The binder covered a mostly helical surface on a DNA-binding helix-turn-helix protein from Levilactobacillus. An acidic stretch ran along one side of this surface, and a mixture of basic and nonpolar side chains along the other. The binder was an antibody Fv, numbered here sequentially along each chain. All structures and binding outcomes were computed, not measured.

Target sequence: MIELDLRLIKSRRIELKLTQQDMADYLDMGSKANYSRYESGKYAFDANTIPMLHKVLGIPITKLFTQKVTDSETIASTEEVS

Starting binder: VH: EVQLQQSGPVLVKPGASVKISCKASGYTSTSKIIHWVRQSNGKSLEWIGRISLNSGRTSYKHNFKDKASLTVDKSSSTAYMELHSLTSEDSAVYYCARGLFDYWGQGTTLTVSS VL: QAVVTQESALTTSPGETVTLTCRSSTGAVTEGNGANWVQEKPDHLFTGLIAGTDYREPGVPARFSGSLIGDKAALTITGAQTEDEAIYFCALRYGLNWVFGGGTKLTVL

Predicted starting complex, target first:
Amino acid sequence: MIELDLRLIKSRRIELKLTQQDMADYLDMGSKANYSRYESGKYAFDANTIPMLHKVLGIPITKLFTQKVTDSETIASTEEVS
Amino acid sequence: EVQLQQSGPVLVKPGASVKISCKASGYTSTSKIIHWVRQSNGKSLEWIGRISLNSGRTSYKHNFKDKASLTVDKSSSTAYMELHSLTSEDSAVYYCARGLFDYWGQGTTLTVSS
Amino acid sequence: QAVVTQESALTTSPGETVTLTCRSSTGAVTEGNGANWVQEKPDHLFTGLIAGTDYREPGVPARFSGSLIGDKAALTITGAQTEDEAIYFCALRYGLNWVFGGGTKLTVL
């Protein structure tokens, strides 16, 4: 499963000195508490927020995603063999 | 449709203060960040600062922190910029812009005449 | 404070490819500077073209593209048109602050 690289998102936010409230305001999420649930991985970012994540954080869209598909594929392949 | 509607032109004397408004309307899923930028004769743009329409959080360019005060009326989605101790050097067109400068207000012309 | 530098003027012709550049006094422009490109047309009509170095805003013609070239940010117009005659500003982010360049007047003859 291809997912957003939350570690990179958090790291770049901190590097740019943006607070979680700043991110919530850019993404129209109301509060930093709501944003925090997305950055921690409790909630998945909506696809329509990806352009703003790219623009605010200066992370190329190609770098925003991690290949956790490899971890999921490995698990699925092991289950199929068994 | 996004609109940033600014208050009308202002003519004031040196030493005065003025308050310029920027009312945001349109889609609710847009960024709540409003930037203020001025354009002086000679076509240069200077970033003054920004404010959140939601949280009221501000950030200012250092040389504007004593010149400008940014506020918000959250219920009307209106950002305000108050400019203090005006001199003729503050004569410019002042713009509000959304998010990462994707949409701009029509500008407010400020003339400080001695 | 950082200074952002652009060509003061460039001239091109319809159909030509032209590249405008944006240089930072603090060093190479990086992805973190979030380069923005804004177009000013007559009567103070400002429109955002590119944000985050290379993200083309909705409605902006595909002939506009943003990139990093060498140590600068760049706006490339592939196949310039007469309506592209305008002033183009870049803005770079430094922390929570933004600095605009002096603007490039593009003439399309």

At the start, the heavy chain faced the target's D22, D25, Y26 and D28, while the light chain reached from the target's R12 and K17 across to its H54 and K55. Each variant was compared with the template, the best design up to that point.

The variant combining heavy-chain R50S and light-chain L96M was predicted to be less able to bind the target. The arginine had formed a salt bridge with target D22, which the short, neutral serine could not replace. Methionine only grazed target K17 and L18, where leucine had packed. Either loss could have been responsible.

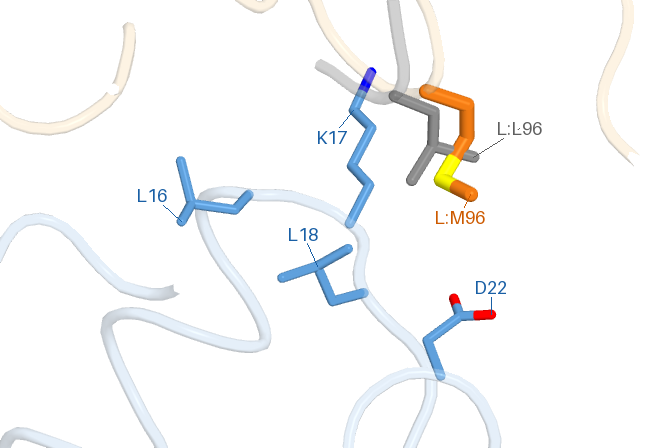
Light-chain L96M near target L16, K17, L18 and D22, with the old side chain gray, the new one orange and target residues blue. Dashes in these pictures mark polar contacts in a single prediction; the text counts only contacts that most of the models share.

For heavy-chain S52A with light-chain G52A, the computed strength of binding shrank. Removing the serine hydroxyl removed a hydrogen bond to target D25, and those from heavy-chain K32 and N54 to the same residue went too. The light-chain alanine settled against target H54 and K55, but that packing apparently did not make up for the disrupted polar network.

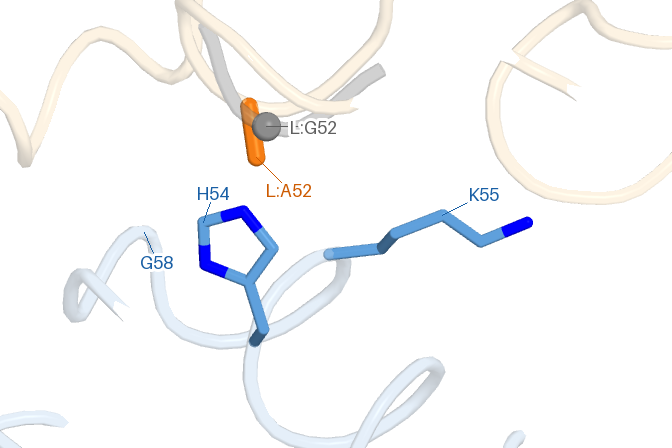
Light-chain G52A beside target H54, K55 and G58.

Introduced into the template, heavy-chain T30V and R57T produced essentially no net change in predicted binding. Position 30 lay at the fringe, hardly reaching target D28 with either side chain. Threonine at 57 gave up the arginine's salt bridge with target D22 and its packing on T19 and Q21. That bridge seemed dispensable, perhaps because heavy-chain R50 still paired with the same aspartate.

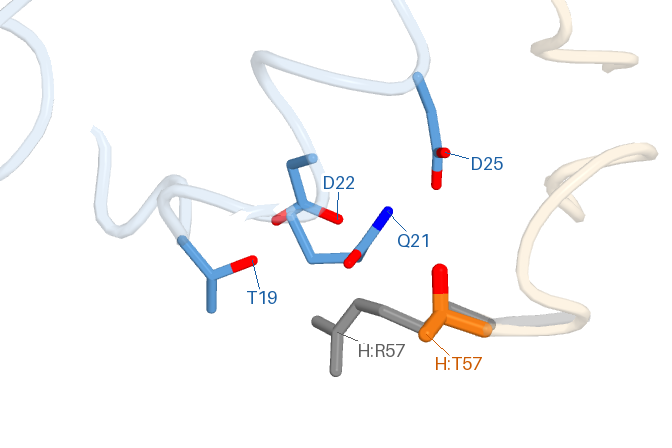
Heavy-chain R57T near target T19, Q21, D22 and D25.

Following heavy-chain R57K and G99E, modelled binding was about the same. Lysine preserved the positive charge and the bridge to target D22, and hydrogen-bonded to target T19. The new glutamate lay against target Y26, while heavy-chain L100 lost its contact with that ring and with target V56. The gains and losses may have cancelled.

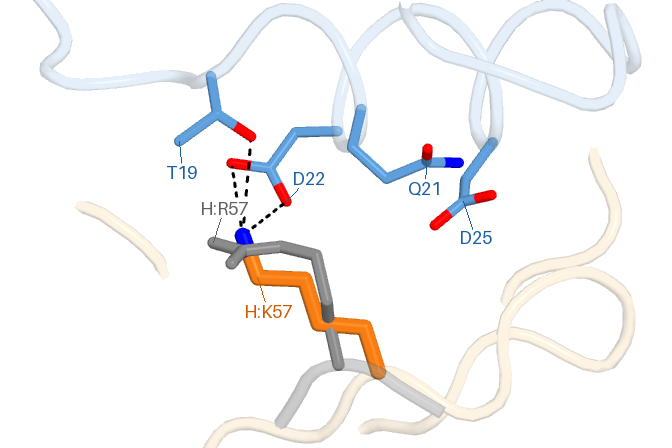
Heavy-chain R57K near target T19, Q21, D22 and D25.

Heavy-chain R50H and R57Y together were expected to leave the binder less able to bind. Histidine made no lasting contact and tyrosine merely rested on target Q21, so target D22 lost both arginine partners. Since removing R57 had been tolerated earlier, the likelier cause was the change at 50, or leaving the carboxylate unpaired altogether.

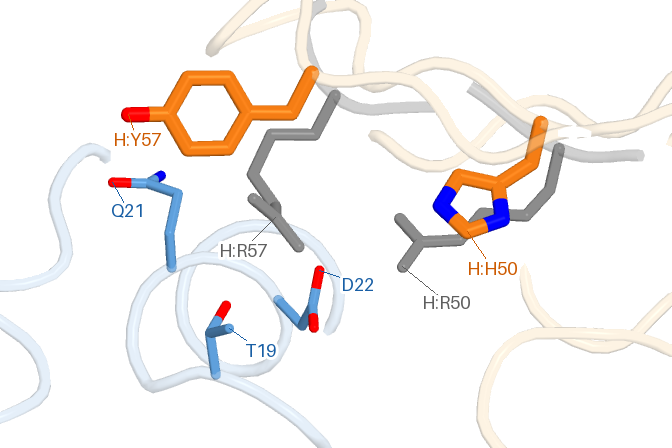
Heavy-chain R57Y and R50H near target T19, Q21 and D22.

With heavy-chain R50K and light-chain D54Y, predicted binding strength fell sharply. Lysine kept the charge but did not bridge to target D22, suggesting that arginine's reach and broad guanidinium group mattered here. The tyrosine exchanged a hydrogen bond to target H54 for packing on target P60. Neither mutation was tested alone, so the large loss could not be apportioned.

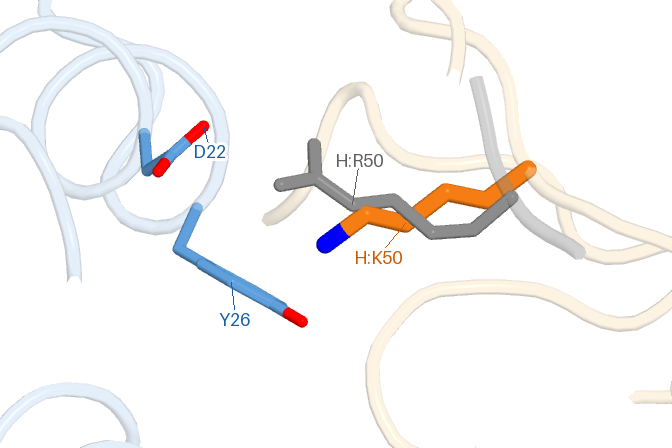
Heavy-chain R50K near target D22 and Y26.

Placed in the template, heavy-chain N54Y and light-chain G52Y produced a large loss in computed binding. The asparagine had hydrogen-bonded to target D25 and the backbone of G30, whereas the ring only leaned on G30. The light-chain tyrosine pressed against target K55 and V56. Meanwhile heavy-chain L100 shifted from target Y26 and V56 toward M52, and light-chain E31 lost its bridge to target R12, as though the added bulk had unseated the interface.

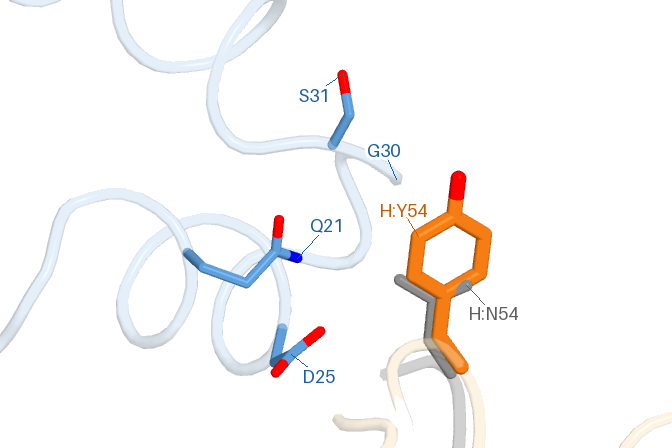
Heavy-chain N54Y near target Q21, D25, G30 and S31.

After heavy-chain L100G and light-chain G95D, predicted binding was reduced. The leucine had nestled among target Y26, K55 and V56, and glycine had no side chain to fill that space. The aspartate gained a salt bridge with target K17, but this apparently could not repay the loss of nonpolar packing.

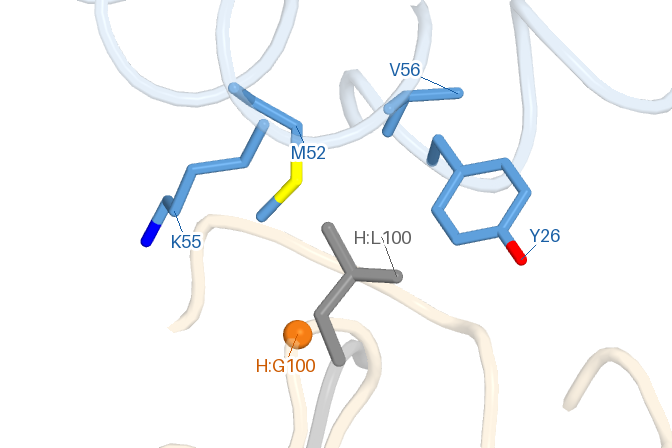
Heavy-chain L100G beside target Y26, M52, K55 and V56.

The variant carrying heavy-chain L100M and light-chain G95E was predicted to be better able to bind. Methionine, flexible and nonpolar, kept the leucine's contacts with target Y26, K55 and V56. Glutamate lay against target K17, which the glycine had not reached, though it formed no salt bridge. The gain may have come from adding contact while keeping the nonpolar site filled. Both mutations were carried into the new template.

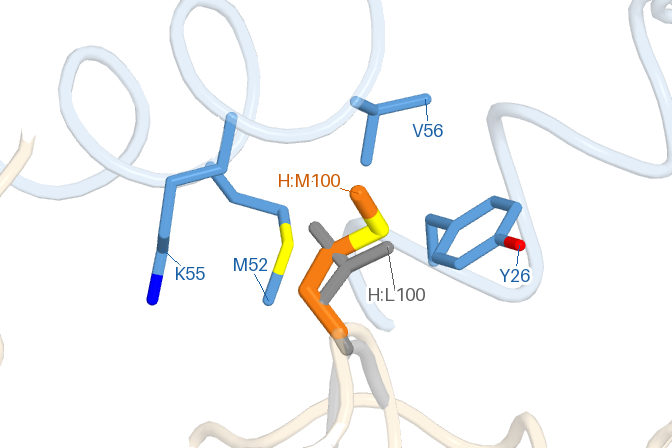
Heavy-chain L100M beside target Y26, M52, K55 and V56.

For heavy-chain G99I with light-chain G52Y, the modelled strength of binding dropped steeply. Isoleucine packed on target Y26 and M52, and tyrosine on target K55 and G58, but heavy-chain K32 lost its backbone hydrogen bond to target D25 and its salt bridge with D28. Both variants containing G52Y had now shed contacts elsewhere, suggesting that a ring at this position forced the partners out of register.

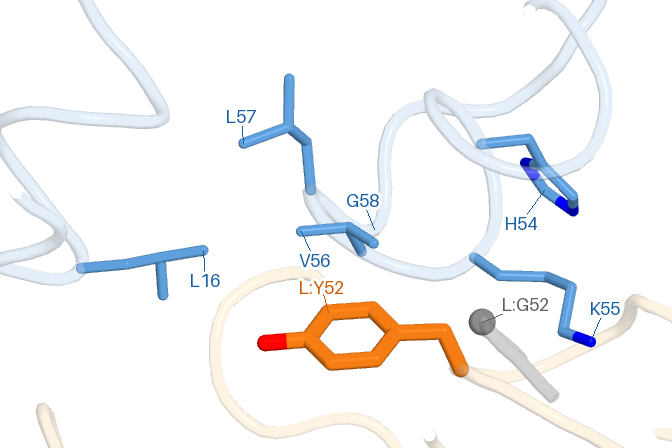
Light-chain G52Y near target L16, H54, K55, V56, L57 and G58.

Light-chain E31R and Y55M, introduced together, produced a large loss in predicted binding. The glutamate had paired with target R12 and K63. Arginine brought a like charge toward that basic patch and made only packing contacts, with target G58 and P60. Methionine retained the tyrosine's contacts with target P51, H54 and K55 and added I61. The charge reversal was the more obvious suspect, although light-chain L96 and heavy-chain N54 also lost contacts.

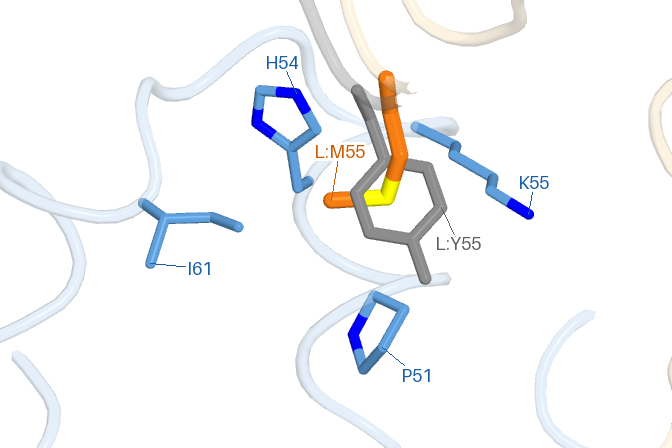
Light-chain Y55M beside target P51, H54, K55 and I61.

Following light-chain Y55M and L96P, computed binding was reduced. Methionine made the same contacts as before, but proline gave up the leucine's packing on target K17 and L18. Light-chain E95 moved near the like-charged target D22, and heavy-chain R50 lost its bridge to that residue. Proline's constrained backbone may have reshaped the loop, though a cost from losing the aromatic ring at 55 could not be excluded.

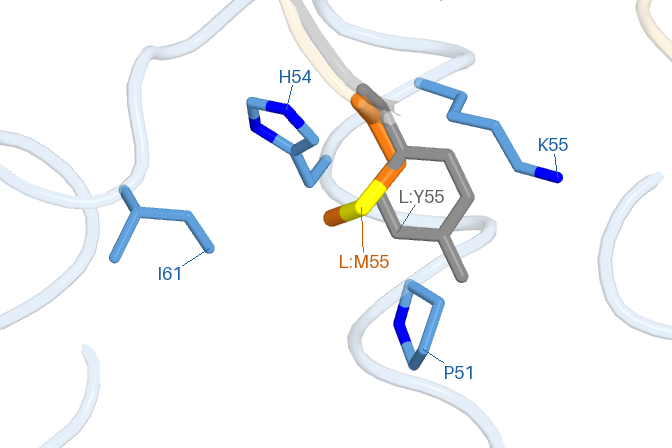
Light-chain Y55M with target P51, H54, K55 and I61.

Light-chain E31D and G32R were expected to leave the binder better able to bind. The shorter aspartate lost the bridge to target K63 but kept the one to R12, and packed on G58 and P60. Where glycine had hardly made contact, arginine lay along target R12, E15 and L16 and formed a salt bridge with E15. These additions, with a new hydrogen bond from the light-chain G52 backbone to target H54, plausibly outweighed having the arginine close to target R12. Both mutations joined the template.

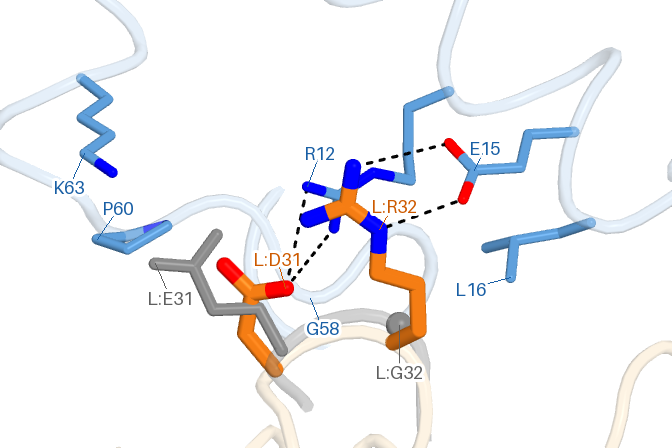
Light-chain E31D and G32R near target R12, E15, L16, G58, P60 and K63.

With heavy-chain N54G and M100S, the predicted strength of binding declined. Glycine gave up the hydrogen bonds to target D25 and G30. Serine hydrogen-bonded to target K55 but no longer reached Y26 or V56. The result echoed the earlier losses at both positions, and suggested that a small polar group was a poor substitute for nonpolar bulk at 100.

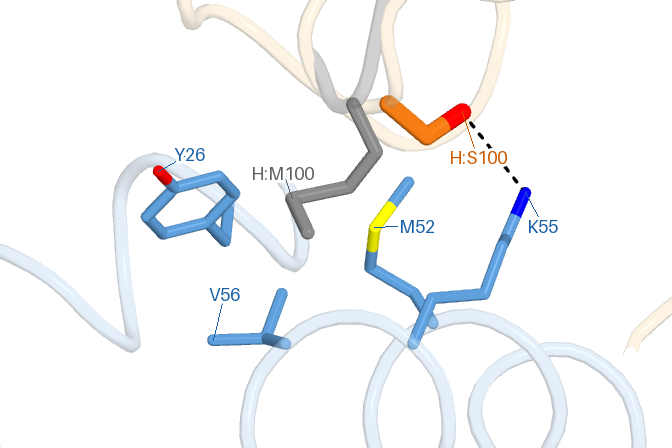
Heavy-chain M100S beside target Y26, M52, K55 and V56.

Introduced into the template, heavy-chain S55Y and light-chain R93V produced a loss in modelled binding. The serine had hydrogen-bonded to target D25 and packed on Q21. Tyrosine lay on target G30 instead, and the neighboring heavy-chain N54 lost its hydrogen bonds as well. Valine could not replace the arginine's hydrogen bond to the backbone of target V56, so both chains had surrendered polar contacts.

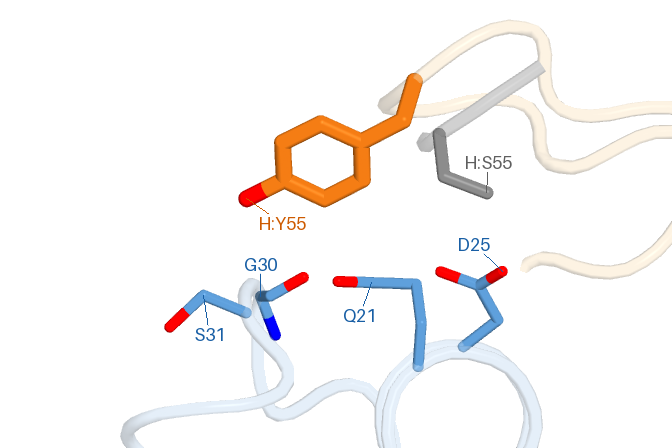
Heavy-chain S55Y near target Q21, D25, G30 and S31.

After heavy-chain K32N and light-chain Y55W, predicted binding was essentially unaltered. Asparagine kept the backbone hydrogen bond to target D25 and replaced the salt bridge to target D28 with a hydrogen bond. Tryptophan covered target P51, H54 and K55 as tyrosine had, and also reached I61. Both appeared to be workable substitutes, but neither was carried forward.

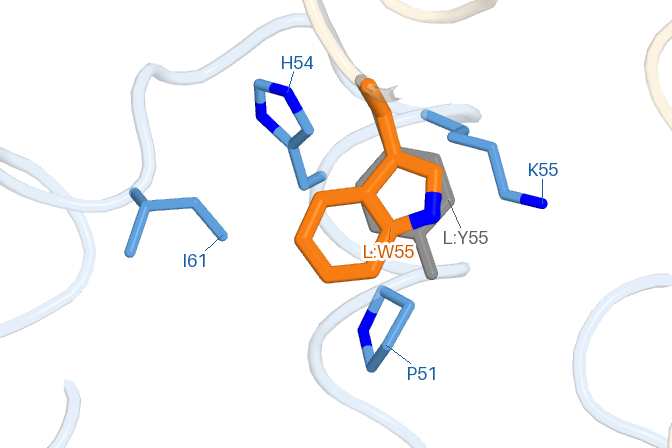
Light-chain Y55W beside target P51, H54, K55 and I61.

The best design overall carried heavy-chain L100M and light-chain E31D, G32R and G95E. It was predicted to bind far better than the starting design, and its interface was modelled with confidence.

Final binder: VH: EVQLQQSGPVLVKPGASVKISCKASGYTSTSKIIHWVRQSNGKSLEWIGRISLNSGRTSYKHNFKDKASLTVDKSSSTAYMELHSLTSEDSAVYYCARGMFDYWGQGTTLTVSS VL: QAVVTQESALTTSPGETVTLTCRSSTGAVTDRNGANWVQEKPDHLFTGLIAGTDYREPGVPARFSGSLIGDKAALTITGAQTEDEAIYFCALRYELNWVFGGGTKLTVL

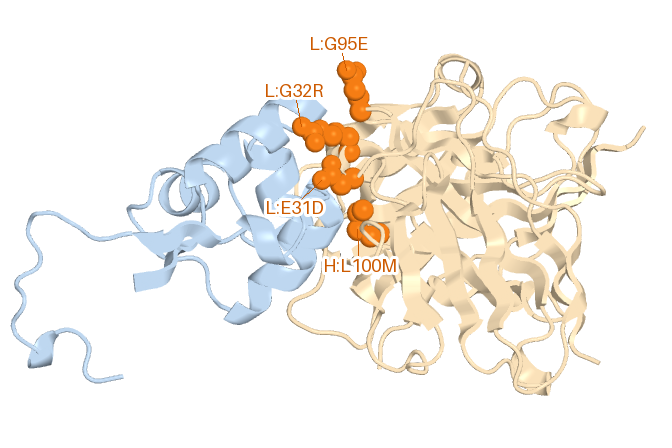
The final complex, with the target pale blue, the binder pale orange and the side chains that differ from the start as orange spheres.

Because mutations came in pairs, the preferences at single positions remained inferences. On the acidic side of the target, the predictions favored arginine at heavy-chain 50 facing D22, and compact hydrogen-bonding side chains at heavy-chain 52, 54 and 55 around D25. At the site formed by target Y26, K55 and V56, they favored a sizeable nonpolar residue, methionine or leucine, at heavy-chain 100. Heavy-chain 30, 32 and 57 seemed more permissive.

In the light chain, the predictions favored an acid at 31 for target R12, arginine at 32 for target E15, glutamate at 95 and leucine at 96 against target K17, and an aromatic ring at 55 over target P51, H54 and K55. They also supported keeping the hydrogen bonds of light-chain D54 and R93. They disfavored enlarging light-chain G52, reversing the charge at light-chain 31, shrinking heavy-chain 100 and putting rings among the side chains around target D25. New packing generally fared best where it left the existing polar network in place.